Engineer: The target is a dystroglycan-type cadherin-like domain-containing protein from Rhizobiaceae, possibly just one domain of it. Its sequence is: MLKMISVVAILIASNATAGEIVWRSPTTGTLSATVDPAPTQPEPEQPAFSIHYDPIRVVAGSVVNVMPSGDARGYSFALRQTLPPGLTLDPATGKIAGLAAVAGSYSVTIRATKEGESSDLVMAIIVS

The starting design is a 64-residue minibinder: GYIDIWYFKPKDIYFMHVEDDSDYYAFNYYRKEGKIEGYNETKPFANKKKIERLKKLMLKLISQ

Predicted structure:
């Protein structure tokens, strides 16, 4: 007899979002945040590296179209963690674009790579 | 890995995010246009076959 353990994967969306969750895989069972927000010190501030993203602040439902600042010639870009729902990264240009569908405060890490050398960019995205 | 799907009712768009083998994928299904766009957001040289398989999976999950 299969009795479902009541552990619902509660991914409570923040408030006031225009989008709603319609499906979520059960993989990350314990979402409660046990995470130490005190990450080990990031060390990426290399002086010769100039690429950065300014924080993005938008209202839920807004269209976003943001390019990285700095000299991005020769770089490719890769997500190191998921973007807010509705936003995507173009690895060839670093452009973040799409529809910011879900309110929340997000911290995103993007890896910029040129000729085998990589640097991690951390940025804030606030969707209200 | 995981799969998360959101529906944005005002524009009739589904969004899907996938993490699999440390790769991140994003898909936008624009239902009014009948179009799905899919991207690997970790590697610029994405496996096109996997993208197409994930598009088919997205359609299957949404139709449930």
């Amino acid at each position: 007899m299969l009795k479902m353990i009541s552990v619902v994967a509660i991914l409570i969306a923040s408030n006031a979002t225009a989008g709603e969750i319609v499906w979520r895989s059960p993989t990350t069972g314990t979402l409660s945040a046990t995470v130490d927000p005190a990450p080990t010190q990031p060390e990426p501030e290399q002086p010769a590296f100039s690429i950065h993203y300014d924080p993005i602040r938008v209202v839920a439902g807004s269209v976003v179209n943001v390019m990285p600042s700095g000299d991005a010639r020769g770089y490719s870009f890769a997500l190191r963690q998921t973007l807010p729902p509705g936003l995507t990264l173009d690895p060839a240009t670093g452009k973040i674009a799409g529809l910011a569908a879900v309110a929340g405060s997000y911290s995103v890490t993007i890896r910029a790579t040129k000729e085998g050398e990589s640097s991690d960019l951390v940025m804030a995205i606030i969707v209200s | 890995g995981y799969i998360d799907i959101w529906y944005f009712k005002p524009k009739d768009i589904y969004f899907m995010h996938v993490e699999d083998d440390s790769d991140y994928y994003a898909f936008n299904y624009y239902r009014k246009e009948g179009k799905i766009e899919g991207y690997n957001e970790t590697k610029p040289f994405a496996n096109k076959k996997k993208i197409e398989r994930l598009k088919k999976l997205m359609l299957k999950l949404i139709s449930q």

Where does it sit on the target?

Analyst: Mostly on the strands and loops from target Leu79 to Pro91, and on a largely nonpolar patch of Gly61, Leu99 and Ala101. The binder lays aromatic side chains from its strands across this surface, and its Glu41 loop pairs with the backbone of target Leu79. Every structure here is modeled, and every binding outcome is predicted from the modeled interface, not measured.

Engineer: What does F8N do, in the binder's first strand?

Analyst: Predicted affinity is lower than for the starting design, our incumbent. Phe8 covers target Gly61, Leu99 and Ala101, whereas the Asn8 variant has no reliable placement. A small polar amide is probably a poor substitute for a ring on that patch.

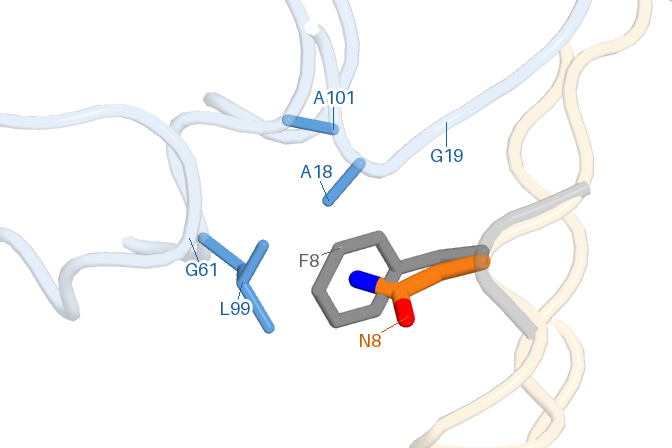
F8N overlaid on the earlier pose, with the old side chain gray, the new one orange, and target residues including Gly61, Leu99 and Ala101 blue. Throughout, dashed lines are the polar contacts of just the one model drawn; the text follows the consensus of the predictions, so the two can differ.

Engineer: And D4W, on the same strand?

Analyst: It scores below the incumbent. Asp4 has no consistent target partner, and with tryptophan the binding arrangement is uncertain, so the contacts don't explain the drop.

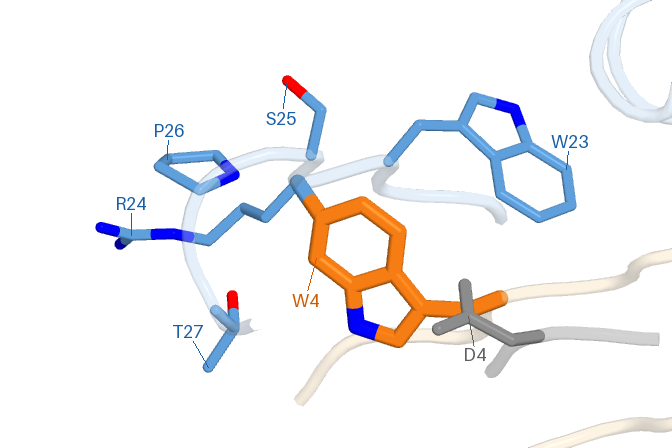
D4W with target Trp23, Arg24 and Ser25.

Engineer: How does F8I fare?

Analyst: Computed binding goes down. Isoleucine is hydrophobic, yet the variant finds no dependable fit. Greasiness alone seems insufficient: covering target Gly61, Leu99 and Ala101 may take the reach and flat face of phenylalanine.

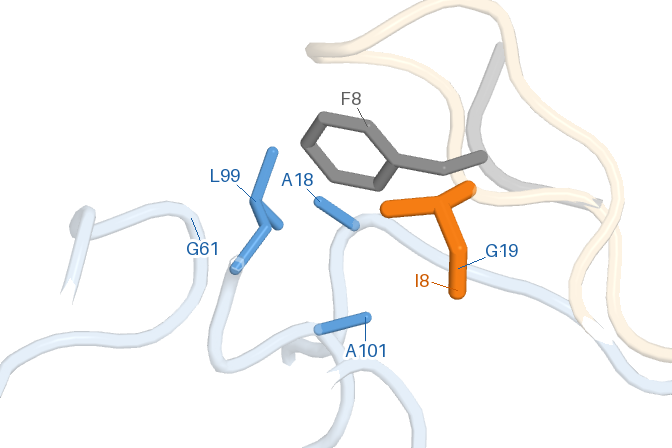
F8I overlaid on the earlier pose, beside target Gly61, Leu99 and Ala101.

Engineer: What about H17W, in the second strand?

Analyst: That variant is expected to be a weaker binder. His17 hydrogen-bonds to target Thr82, while the position of Trp17 is unresolved. The larger ring may not fit where the compact, polar histidine does.

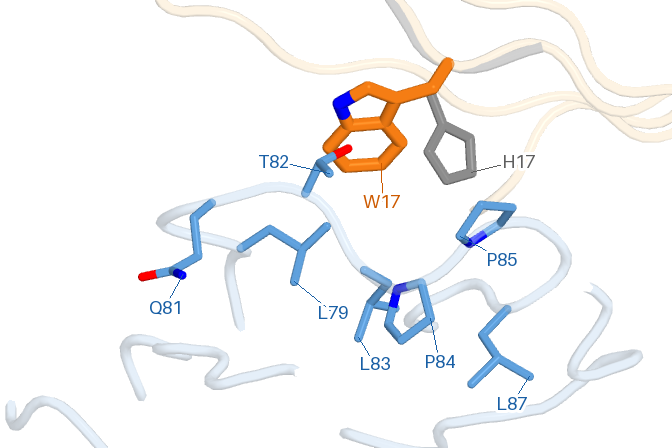
H17W overlaid on the earlier pose, near target Thr82, Leu83 and Pro85.

Engineer: And G1H, at the binder's amino terminus?

Analyst: Its predicted affinity is lower. Gly1 makes no lasting contact, and the histidine variant yields no trustworthy complex, which leaves the cause open.

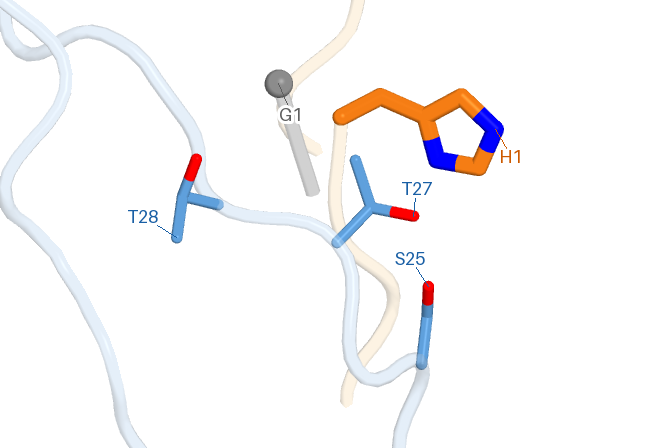
G1H with target Ser25, Thr27 and Thr28.

Engineer: What happens with F8L+E41V?

Analyst: The pair scores below the incumbent. It replaces both the Phe8 ring and Glu41, which rests against target Leu79 and Thr88 and hydrogen-bonds to the backbones of Leu79 and Leu89. Neither new residue can be placed with confidence. The other position 8 variants make F8L a suspect, but the two effects can't be separated.

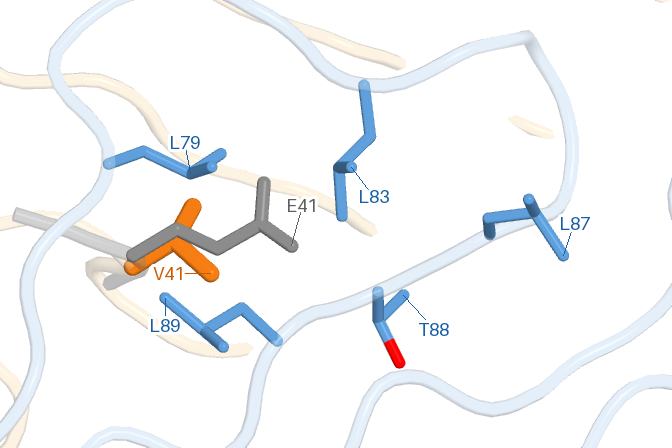
E41V overlaid on the earlier pose, with target Leu79, Thr88 and Leu89.

Engineer: How about I3Y, in the first strand?

Analyst: Computed binding goes down, so the starting design remains the incumbent. Ile3 has no regular contact to lose, and the tyrosine variant has no settled placement, so no structural reason is evident.

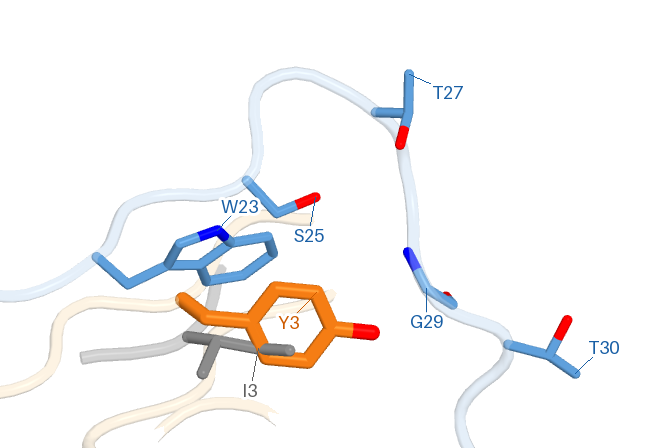
I3Y near target Trp23, Ser25 and Thr27.

Engineer: And Y2L, next door?

Analyst: Predicted affinity is higher, and this variant becomes the incumbent. Tyr2 only grazes target Thr82, and Leu2 has no persistent contact. Elsewhere, binder Asp4 now meets target Val8, and binder His17 trades its hydrogen bond to Thr82 for packing against it. The benefit may be indirect, with the smaller side chain letting the strand settle differently.

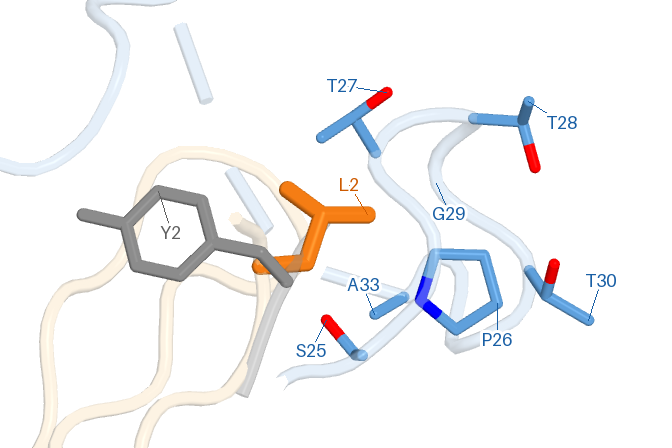
Y2L with target Ser25, Pro26 and Thr27.

Engineer: What does W6H do on that background?

Analyst: It scores far below the incumbent. In the first strand, Trp6 lies against target Pro85 and Val102; with histidine, no convincing complex emerges. Proline and valine suit a broad aromatic face, which the smaller, more polar ring probably can't supply.

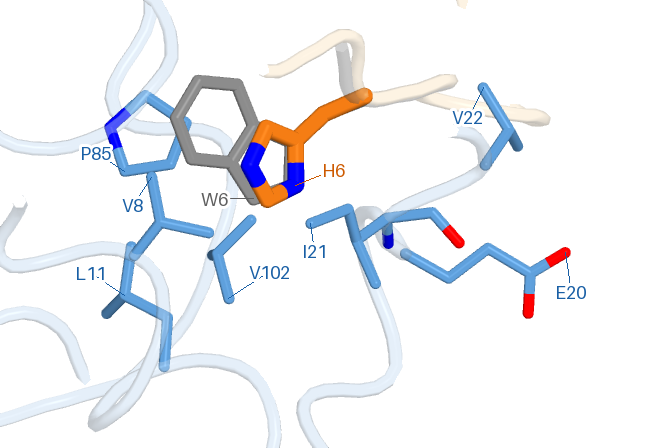
W6H overlaid on the earlier pose, among target Ile21, Pro85 and Val102.

Engineer: And the neighboring mutation I5M?

Analyst: Computed binding is about the same, and the incumbent keeps Ile5. Neither side chain holds a steady contact. The binder shifts, bringing its Phe15 and His17 onto target Pro85 and its Phe45 onto Pro91, while giving up contacts with target Val8, Leu79 and the Leu83 backbone. Those gains and losses may cancel.

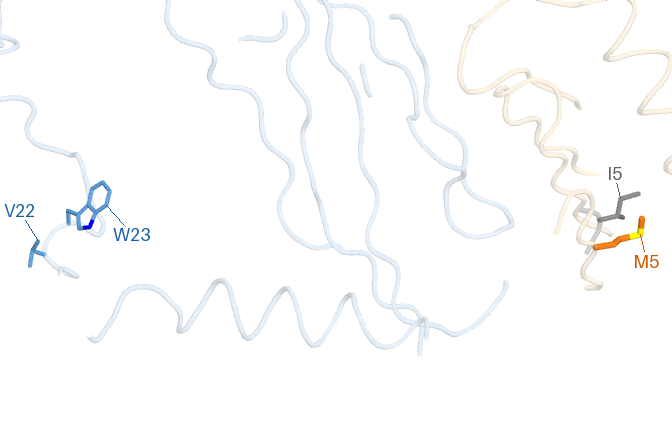
I5M beside target Val22 and Trp23.

Engineer: What about E41L, in the loop after the fourth strand?

Analyst: It is expected to be a stronger binder, so E41L joins Y2L in the incumbent. Leu41 keeps the backbone pairing and packing with target Leu79, drops glutamate's contacts with Thr88 and Leu89, and reaches Thr82. The binder also moves: its Tyr7 meets target Val22, and its Phe15 and His17 meet Pro85, while its Asp4, His17 and Tyr24 let go of Val8, Leu83 and Leu79, respectively. A nonpolar residue may sit more comfortably beside Leu79, though the shift could also contribute.

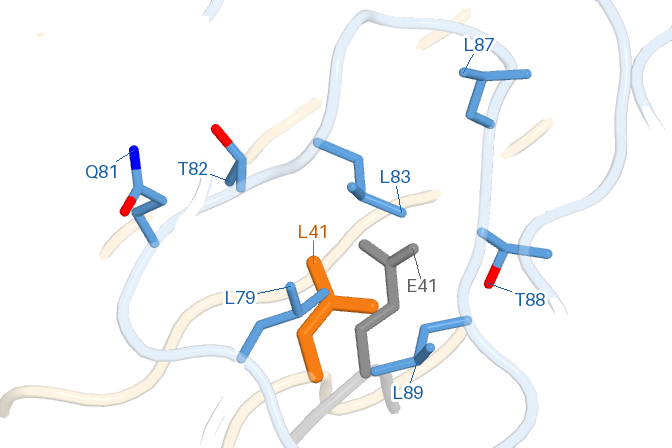
E41L with target Leu79, Thr82, Thr88 and Leu89.

Engineer: How does L2Y+K60E compare?

Analyst: Predicted affinity is lower. In this incumbent, the Leu2 backbone hydrogen-bonds to target Ser25, whereas the restored tyrosine merely brushes Ser25 and Thr82. Position 60, in the binder's helix, has no stable contact as lysine or glutamate. That points toward L2Y, although this pair alone can't establish it.

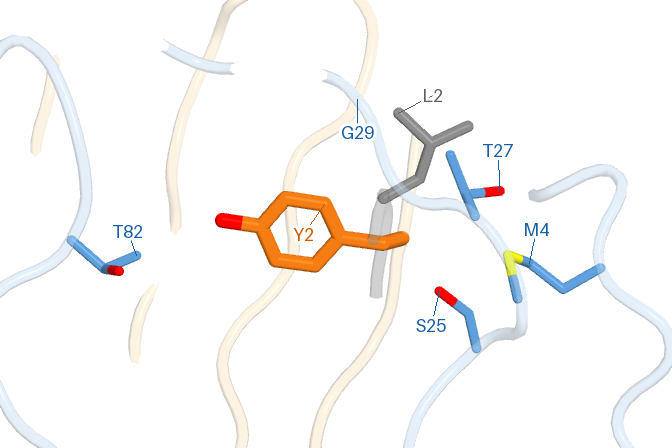
L2Y near target Ser25, Thr27 and Thr82.

Engineer: And L41Y?

Analyst: Computed binding goes down, and Leu41 stays. Tyrosine retains the interactions with target Leu79 and loses Thr82, but leans on Thr88 and Leu89 and hydrogen-bonds to the Leu87 backbone. Added contacts need not help; accommodating a bulky ring here may cost more than they return.

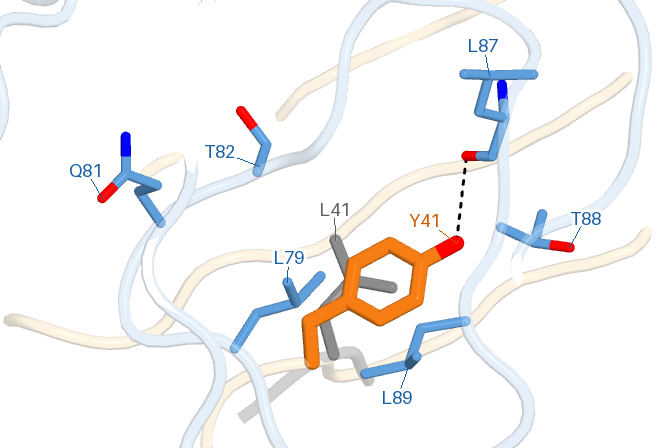
L41Y with target Leu79, Leu87, Thr88 and Leu89.

Engineer: What does K60E do by itself?

Analyst: It scores about level with the incumbent and isn't adopted. Neither residue engages the target steadily, consistent with the charge reversal mattering little. This also makes L2Y the likely cause of the drop in L2Y+K60E.

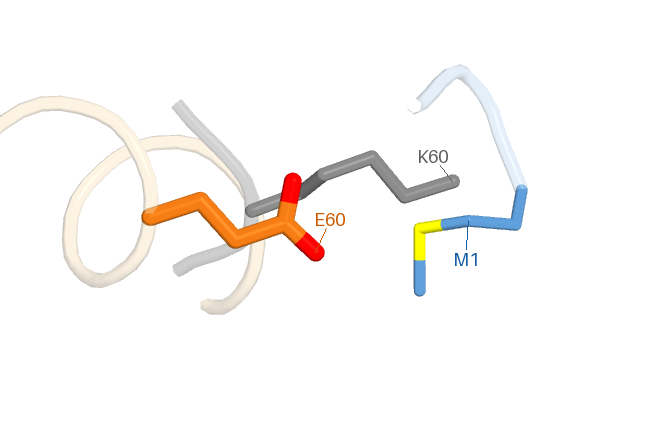
K60E with target Met1.

Engineer: How about the loop mutation T42I?

Analyst: The variant is expected to be a weaker binder. Thr42 lightly contacts target Ala78 and Leu79, and isoleucine skims only Leu79. Binder His17 also loses its packing with target Thr82, as does binder Tyr24 with Arg80, so the larger side chain may disturb how nearby parts are seated.

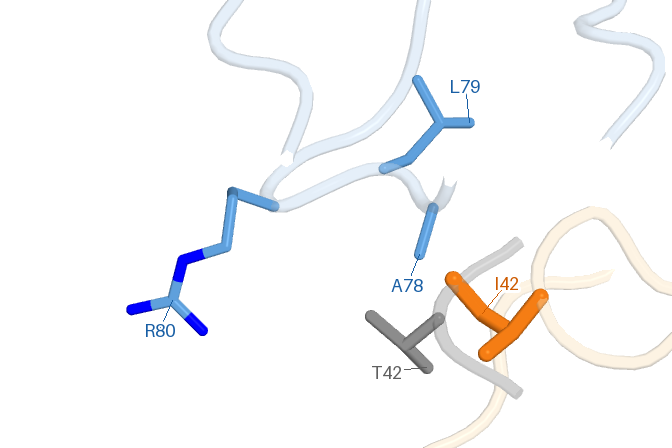
T42I beside target Ala78, Leu79 and Arg80.

Engineer: What happens with L2Q+W6R, both in the first strand?

Analyst: Predicted affinity is far lower than the incumbent's. In the incumbent, Leu2 hydrogen-bonds through its backbone to target Ser25, and Trp6 nestles among target Glu20, Ile21, Pro85 and Val102. The variant has no credible placement. A flexible, charged arginine plausibly suits that mostly nonpolar site poorly, echoing W6H, but L2Q may share the blame.

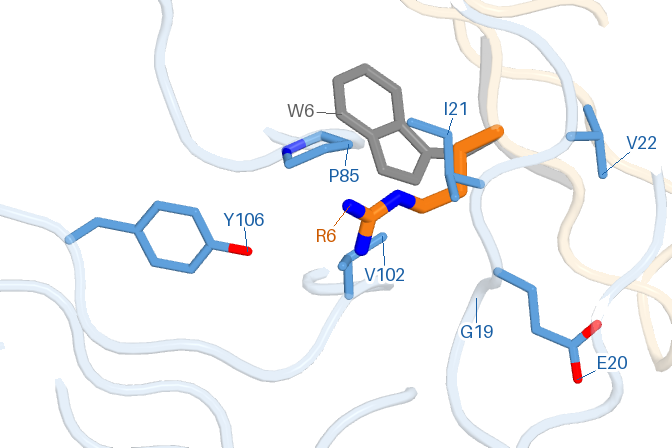
W6R overlaid on the earlier pose, among target Glu20, Ile21, Pro85 and Val102.

Engineer: And S22G+K60E?

Analyst: Computed binding goes up, so the incumbent now carries Y2L+S22G+E41L+K60E. Neither position has a sustained target contact before or after, so contacts don't account for it. Since K60E alone is about neutral, S22G is the probable contributor. Glycine permits backbone angles that are difficult for serine, which might relax the binder loop it sits in.

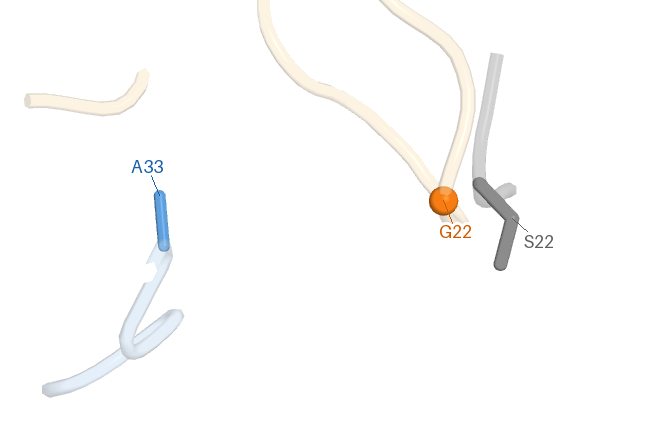
S22G with target Ala33.

Engineer: What does F15G do, in the second strand?

Analyst: Computed binding goes down sharply. Phe15 spans target Pro85, Gly86 and Ala101, and the glycine variant can't be reliably positioned. Removing the ring probably uncovers that surface, and glycine may also loosen the strand.

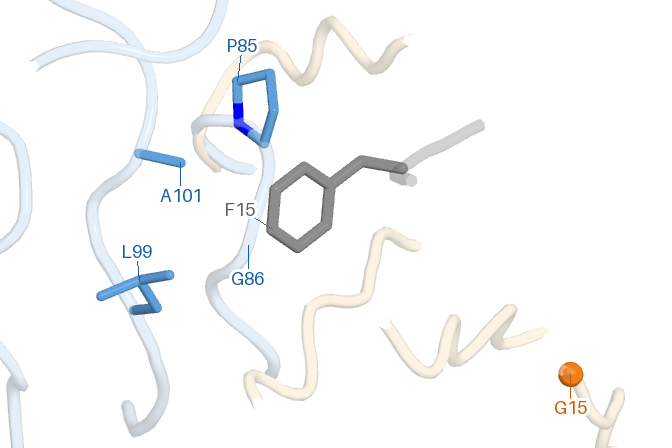
F15G overlaid on the earlier pose, with target Pro85, Gly86 and Ala101.

Engineer: And L41A?

Analyst: It scores above the incumbent and replaces it. Ala41 keeps the backbone pairing and packing with target Leu79 but no longer reaches Thr82. The binder shifts, its Thr42 meeting target Arg80 as its Tyr24 leaves Arg80 and Thr82. Taken with glutamate, leucine and tyrosine, this suggests the backbone does the main work here, helped by a small nonpolar side chain.

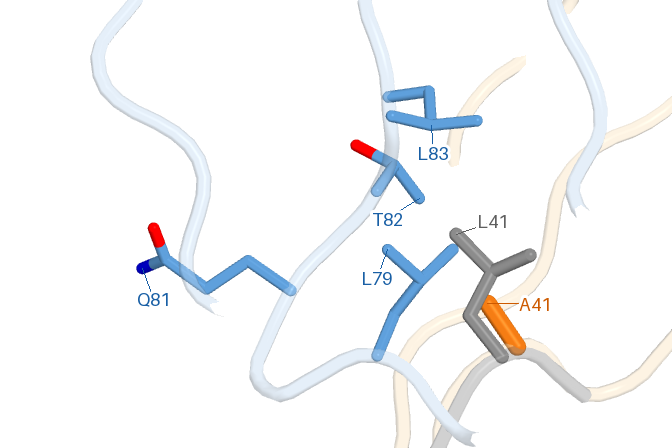
L41A with target Leu79, Gln81 and Thr82.

Engineer: Which design comes out best overall?

Analyst: The one carrying Y2L+S22G+E41A+K60E, whose predicted affinity is far higher than the starting design's: GLIDIWYFKPKDIYFMHVEDDGDYYAFNYYRKEGKIEGYNATKPFANKKKIERLKKLMLELISQ

Its interface is modeled with confidence. Binder Ile3, Ile5 and Tyr7 form backbone hydrogen bonds along target Glu20 to Ser25, while binder Asp4 makes a salt bridge with target Arg24.

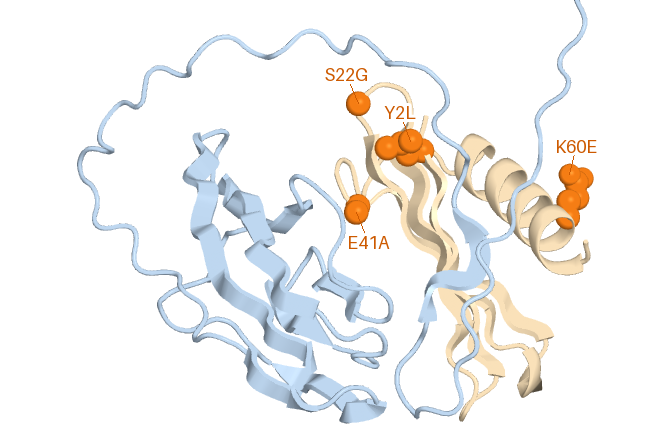
The whole final complex, with the target pale blue, the binder pale orange, and side chains that differ from the start as orange spheres.

Engineer: So what does this target want from a binder?

Analyst: The predictions favor a first strand paired with the target's backbone, plus aromatic rings over its nonpolar patches: binder Trp6 on target Ile21, Pro85 and Val102; Phe8 on Gly61, Leu99 and Ala101; and Phe15 on Pro85, Gly86 and Ala101. They also favor a compact His17 beside target Thr82, and a small nonpolar residue at binder position 41 whose backbone pairs with target Leu79. Leucine is preferred to tyrosine at position 2, and probably glycine to serine at 22. The changes to avoid, by these predictions, are swapping the rings at 6, 8 and 15 for smaller or more polar groups, and adding bulk at 1, 3, 4, 17, 41 or 42.